Scientist: The target is lipoprotein LpqN: MEHRGPTGASVRTRERGLRWGAAVLGGAAATMLLLAGCGGQSEGEAPAQGYERLKSPGVTVDFPAEWKAQSEAERPEAADAAAVLERDGRQLGKISVVLKYDDSRDAERAAASALGDHELQSKIEKFKDYSVNGTDDGQRINYSFEGTGAAGAPPKGESVNGVDVVGTDKSGETFLVRINAAESALSPDELEKVVETVKVVDTE

The starting minibinder is: GRRPVPARVVVTPNGIVVIKRDDGEKLPAVVRAKPEGDAKSQELEEVTHALDDEDIEYEVKLKVEFDDDGEIEEVEAEVEEDDD

In silico complex, binder last:
Amino acid sequence: MEHRGPTGASVRTRERGLRWGAAVLGGAAATMLLLAGCGGQSEGEAPAQGYERLKSPGVTVDFPAEWKAQSEAERPEAADAAAVLERDGRQLGKISVVLKYDDSRDAERAAASALGDHELQSKIEKFKDYSVNGTDDGQRINYSFEGTGAAGAPPKGESVNGVDVVGTDKSGETFLVRINAAESALSPDELEKVVETVKVVDTE
Amino acid sequence: GRRPVPARVVVTPNGIVVIKRDDGEKLPAVVRAKPEGDAKSQELEEVTHALDDEDIEYEVKLKVEFDDDGEIEEVEAEVEEDDD
């Protein structure tokens, strides 16, 4: 007899800590390698005018062309691809893609883990099923926080809006695309446009 | 009176329990659960409101069971709102 249904009591021990916040604030040398390594995997429509494509095996997202794709040496160690907007030594916007994010093979469980990475530093505003092009298993978390004013961070008190898009790729591995930006770097409408470009594509 | 609200419970590795509403436009409840001393079971009550002015929208009641290592083993949740 099973009408009350137990909930996901099996807690995952695998963790992705709060590293993305600190690592993304760093800046370093330019790179050509990201374009060469990932460039041949995408199909479908080209990015909208004014946007460039951040490619990784199995997952793409588009970002405003004035942002800068980070090299492997510049991006967080956990990220498989990343782009940032840096202005006056501050990272006002960032996008990262983490492939094989955890071992759950379930977007909802992976999304809860992603929420746990930053829930003490942000206000969680939404957690819902989300239609991601190319996968049946997508989740979205909306959150916000204020800039701290620390070196490399957005100015103190500046509103930063964020969205985590979590899903399973064509092989069933989980991925996390984390997008956040100060409102001065991306308006809420522009942030939504970026989120809508997240797409699961075929990989080798 | 109060009535049940459809929701799903999702548990994180860090002992965070997230109550995900079937209506994804509503605010999720986020509750931190840790064993207190040797207790294998803990009951928690959280009142969560929809938004902007602290009006109460729904109430979450949790019963959390922990294993011998202190990890969350099982969660039962009731999510209710006033039926005015």

Structures and effects on binding are all computed predictions, not measurements.

What does T12H/P13G do to the binder?

Colleague: Binder Thr12 rests against target Ala112, while Pro13, in a binder loop, has no lasting contact. Predicted affinity is far lower, and no reliable bound arrangement emerges. Histidine may crowd the target helix, or glycine may loosen the loop.

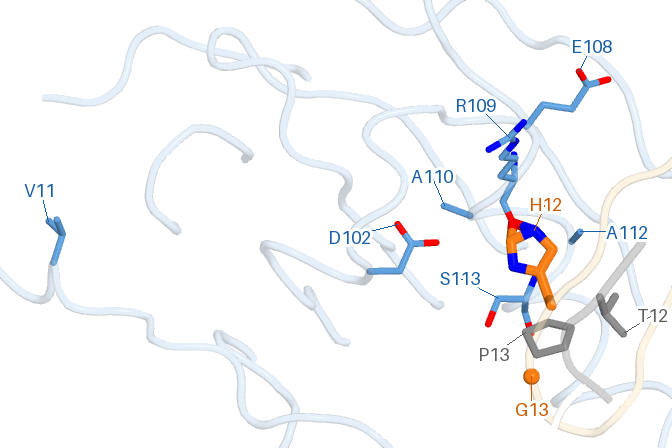
T12H/P13G near target Arg109, Ala112 and Ser113, with old side chains gray, new ones orange and target residues blue. Here and below, any dashes link polar atoms that lie close in one sampled model; a bond that most other predictions lack is treated as absent in the text.

Scientist: What about R8Y/V10F/E71V?

Colleague: Binder Arg8 forms a salt bridge with target Glu108, binder Val10 lies against target Glu108, Arg109 and Ala112, and binder Glu71 has no regular partner. The mutant is expected to be a much weaker binder, and its placement is uncertain. Losing a charge pair and forcing a ring against the helix could both contribute.

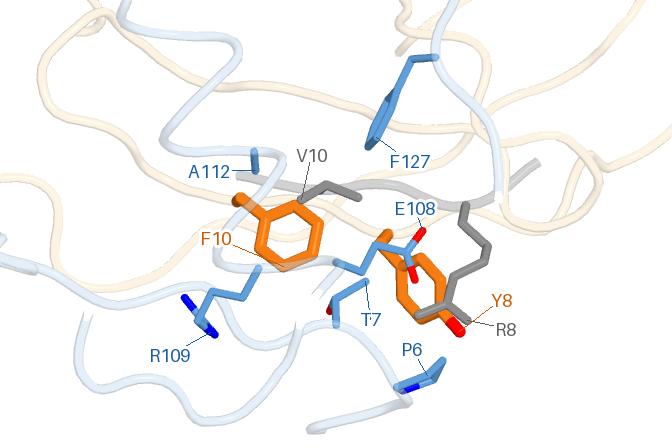
R8Y/V10F near target Glu108, Arg109 and Ala112.

Scientist: And I19L/V30I?

Colleague: Binder Ile19 makes no consistent contact, and binder Val30 touches target Leu115. Predicted affinity is higher, so this becomes the parent sequence. The binder repositions, with its Leu19 against target Glu108 and Phe127 and its Ile30 against target Glu119. The reshaped hydrophobic side chains may fit the surface better, though neither change can be credited alone.

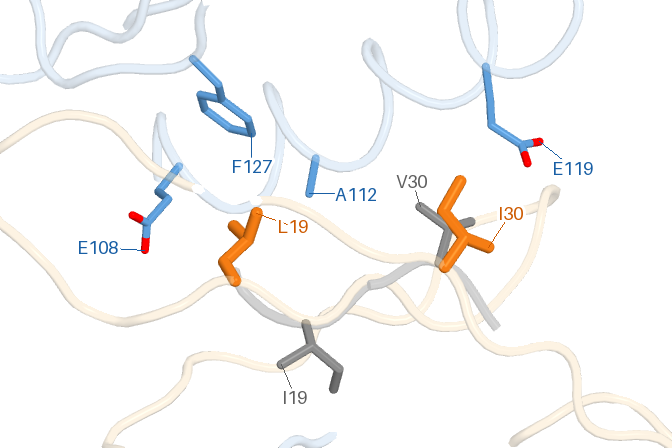
I19L/V30I with target Glu108, Glu119 and Phe127.

Scientist: How does T12N/K26L/I30R fare?

Colleague: Binder Thr12 now touches target Ser113, and binder Ile30 meets target Glu119. Binder Lys26 forms salt bridges with target Glu108 and Asp129, leans on Glu108 and Phe127, and shares a backbone hydrogen bond with the latter. The predicted effect is strongly negative, with no dependable docking. Leucine cannot replace lysine's charge pairs, which is one plausible cause.

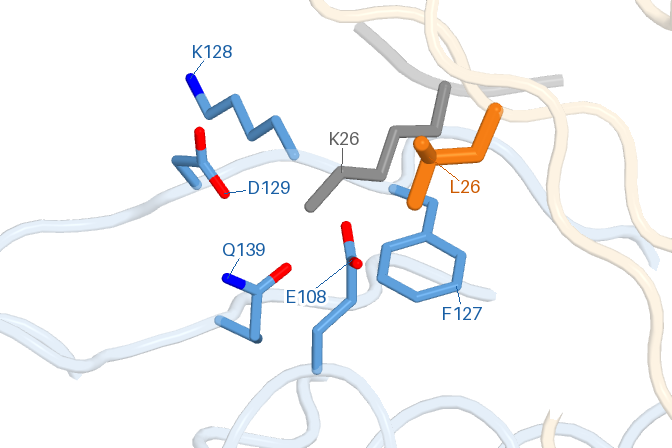
K26L with target Glu108, Phe127 and Asp129.

Scientist: What happens with T12I/E78D?

Colleague: Binder Thr12 sits against target Ser113, while binder Glu78 has no stable contact. This mutant is inferior by the score. In a shifted pose, binder Ile12 grazes target Ala112, Ser113 and Gly116, and binder Asp78 meets target Arg12. Binder Asn14 loses its packing and hydrogen bond to target Gly116, but the contacts do not establish which change is responsible.

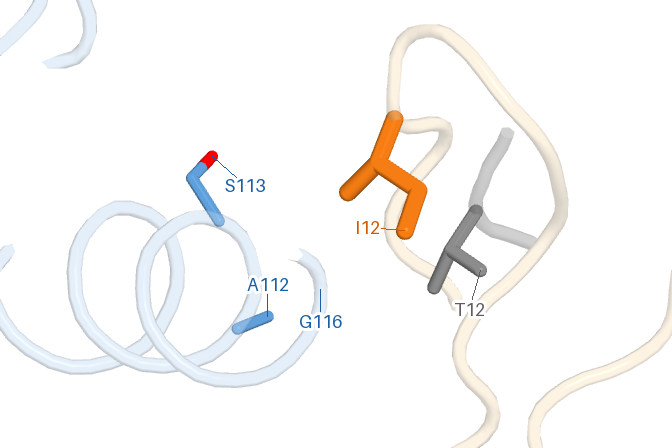
T12I with target Ala112, Ser113 and Gly116.

Scientist: And L19K/P28M/E78H?

Colleague: Binder Leu19 touches target Glu108 and Phe127, binder Pro28 touches target Leu115 and Phe127, and binder Glu78 has no regular partner. Predicted affinity is much lower, and the complex is poorly defined. Putting a charge and a longer, flexible side chain beside target Phe127 may spoil a close hydrophobic fit.

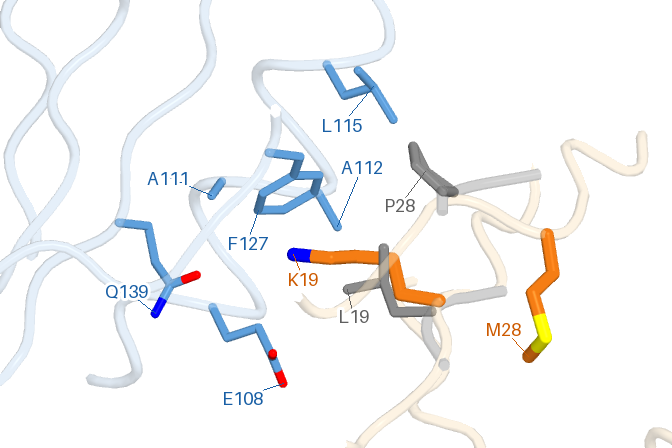
L19K/P28M with target Glu108, Leu115 and Phe127.

Scientist: What does V9I/V10D/R32D do?

Colleague: Binder Val9 has no lasting contact, binder Val10 rests on target Arg109 and Ala112, and binder Arg32 pairs with target Glu119. The mutant is far inferior by the score and cannot be placed reliably. Aspartate at 10 probably suits nonpolar packing poorly, while at 32 it could turn attraction into repulsion.

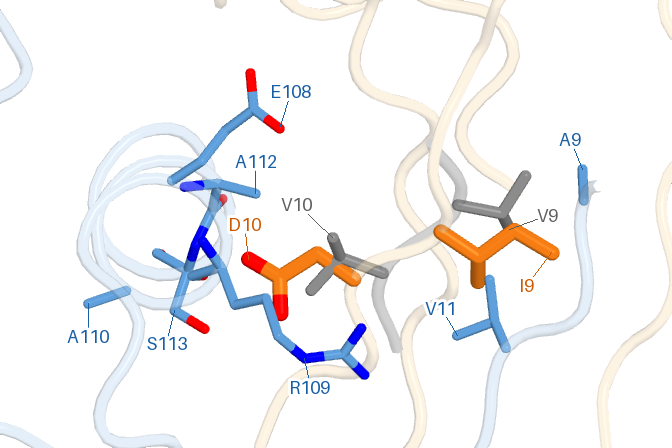
V9I/V10D near target Glu108, Arg109 and Ala112.

Scientist: How about L19A/D52A?

Colleague: Binder Leu19 lies against target Glu108 and Phe127, whereas binder Asp52 only brushes target Ile124 and Glu125. A much weaker binder is expected, with no trustworthy pose. Alanine is probably too short to fill leucine's space, although the loop change may also matter.

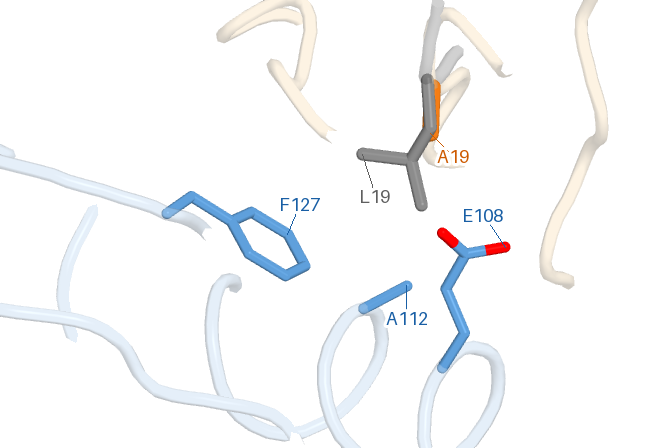
L19A with target Glu108, Ala112 and Phe127.

Scientist: And V9A/D22N/D23P?

Colleague: None of these binder residues consistently touches the target. The predicted effect is strongly negative. The binder moves: its Ala9 skims target Arg109, its Val17 gains target Leu115, and its Thr12 leaves target Ser113. Alanine favors strands less than valine does, and proline restricts the backbone, so the cause may lie in the binder's own shape.

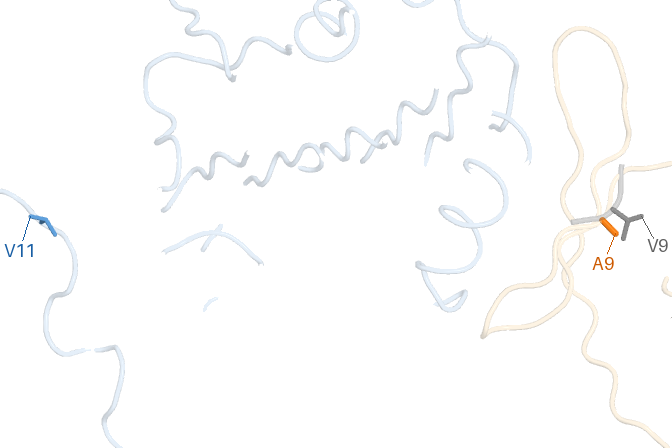
V9A near target Val11.

Scientist: What comes of A7L/E78Y?

Colleague: Neither binder Ala7 nor Glu78 has a steady partner on the target. Predicted affinity is lower. The new residues find no partners either, but the pose changes, separating binder Thr12 from target Ser113, and binder Ile30 and Arg32 from target Glu119. That indirect loss along the helix may explain the decline.

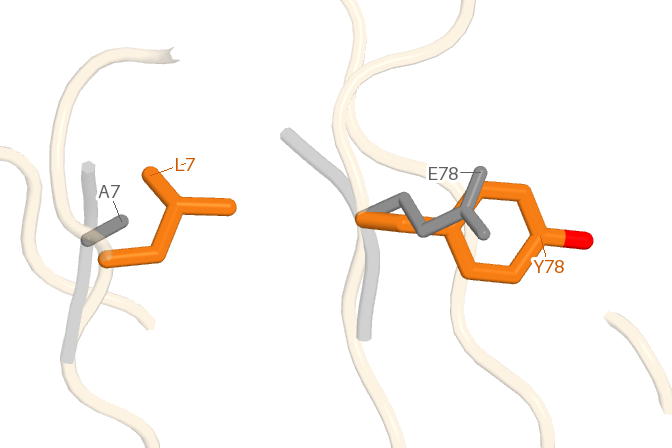
A7L/E78Y, with no target residue close enough to be drawn.

Scientist: What about T12I/Q42A?

Colleague: Binder Thr12 contacts target Ser113, and binder Gln42 has no persistent contact. The mutant is superior by the score and becomes the parent sequence. Binder Ile12 lightly touches target Ala112, Ser113 and Gly116. As the pose shifts, binder Pro4 gains target Ala9 and Ser10, binder Val11 gains target Glu15, and binder Asn14 again lets go of target Gly116. The added packing may help, but T12I went the other way alongside E78D, so isoleucine is not clearly beneficial by itself.

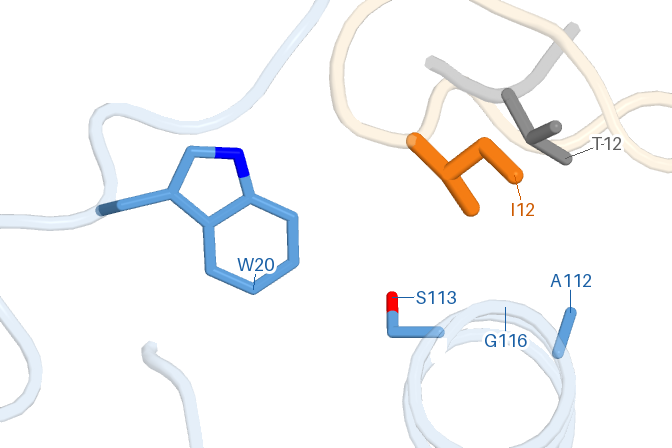
T12I with target Trp20, Ala112, Ser113 and Gly116.

Scientist: How does L27V/E78D/E81R compare?

Colleague: Binder Glu78 now lies against target Arg12 in a salt bridge, while binder Leu27 and Glu81 lack regular contacts. The predicted effect is positive, making this the parent sequence. None of the new residues steadily engages the target. Binder Leu51 gains target Lys126, but binder Gly24 and Lys26 lose backbone hydrogen bonds to target Asp129 and Phe127, respectively, and that binder lysine stops packing against target Glu108. These contacts do not explain the gain.

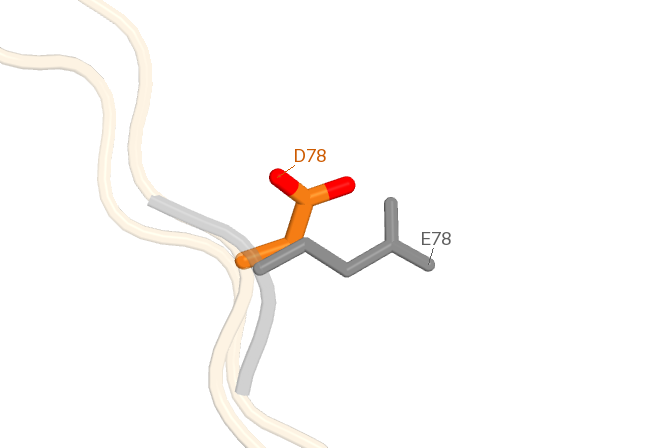
E78D, with no target residue near enough to be shown.

Scientist: And V9M/L19D?

Colleague: Binder Val9 has no stable contact, and binder Leu19 still meets target Glu108 and Phe127. Predicted affinity is far lower, with no convincing placement. Aspartate would likely repel the glutamate and offer the aromatic ring little nonpolar surface.

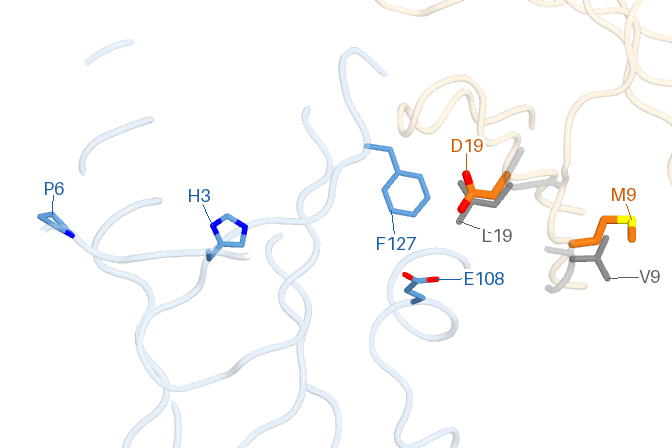
V9M/L19D with target Pro6, Glu108 and Phe127.

Scientist: What does K26L/I30L do?

Colleague: Binder Lys26 forms salt bridges with target Glu108 and Asp129, touches target Phe127 and hydrogen bonds to target Gln139. Binder Ile30 rests on target Leu115 and Glu119. This is expected to be a far weaker binder, and its docking is unresolved. Both mutants containing K26L fare badly, suggesting that the lysine's polar network matters, but both also alter position 30.

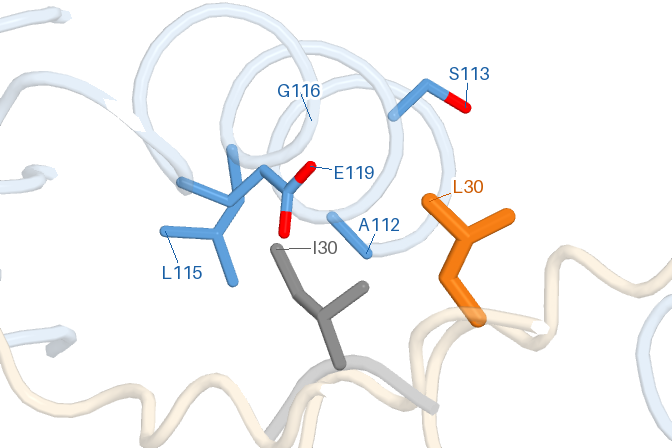
I30L with target Leu115, Gly116 and Glu119.

Scientist: How about V9Y/I12N/R21V?

Colleague: Binder Val9 lacks a regular partner, binder Ile12 touches target Ser113, and binder Arg21 pairs with target Glu108. The mutant is greatly inferior by the score, leaving the bound arrangement uncertain. Removing the salt bridge may be costly, as may the bulky tyrosine or polar asparagine.

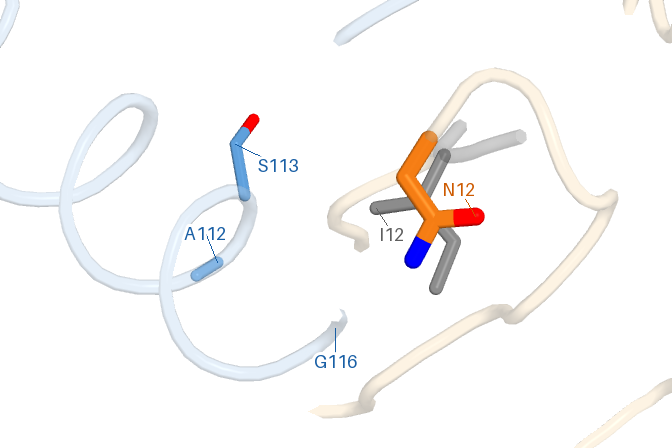
I12N with target Ala112, Ser113 and Gly116.

Scientist: And I72M/E73T?

Colleague: Neither binder Ile72 nor Glu73 keeps contact with the target. The predicted effect is strongly negative. Their replacements make no steady contact either, though the pose moves and binder Lys26 regains its backbone hydrogen bond with target Phe127 and touches target Lys128. The contacts leave this drop unexplained.

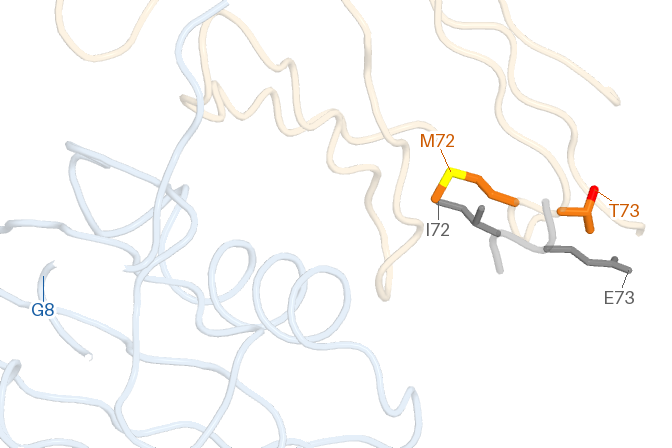
I72M/E73T near target Gly8.

Scientist: Which design is best overall?

Colleague: The parent sequence carrying T12I/I19L/L27V/V30I/Q42A/E78D/E81R has a confidently modelled interface and is far superior to the start by the score: GRRPVPARVVVIPNGIVVLKRDDGEKVPAIVRAKPEGDAKSAELEEVTHALDDEDIEYEVKLKVEFDDDGEIEEVEADVERDDD

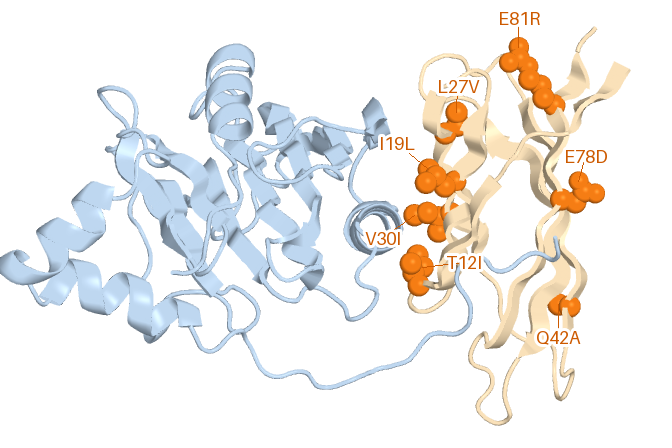
The whole final complex, with the target pale blue, the binder pale orange and side chains that differ from the start as orange spheres.

Scientist: What does this target want from a binder?

Colleague: The predictions favor strands that lay modestly sized nonpolar side chains against the target's helix and neighboring Phe127. Binder Val10, Ile12 and Val17 cover target Arg109, Ala112, Ser113 and Leu115. Binder Leu19 and Pro28 share target Phe127, binder Ile30 spans target Leu115 and Glu119, and binder Leu51 reaches target Ile124 and Lys126.

Around that patch, they favor complementary charges. Binder Arg8, Arg21 and Lys26 converge on target Glu108, with the first also reaching target Asp106 and the last target Asp129. Binder Arg32 pairs with target Glu119, and binder Glu25 with target Lys126.

They argue against charge or a very small side chain at binder position 19, an acid or aromatic ring at 10, and removal of those positive charges. Every mutant combines changes, so these preferences remain inferences. Even changes without direct target contacts can move the pose and shift predicted affinity either way.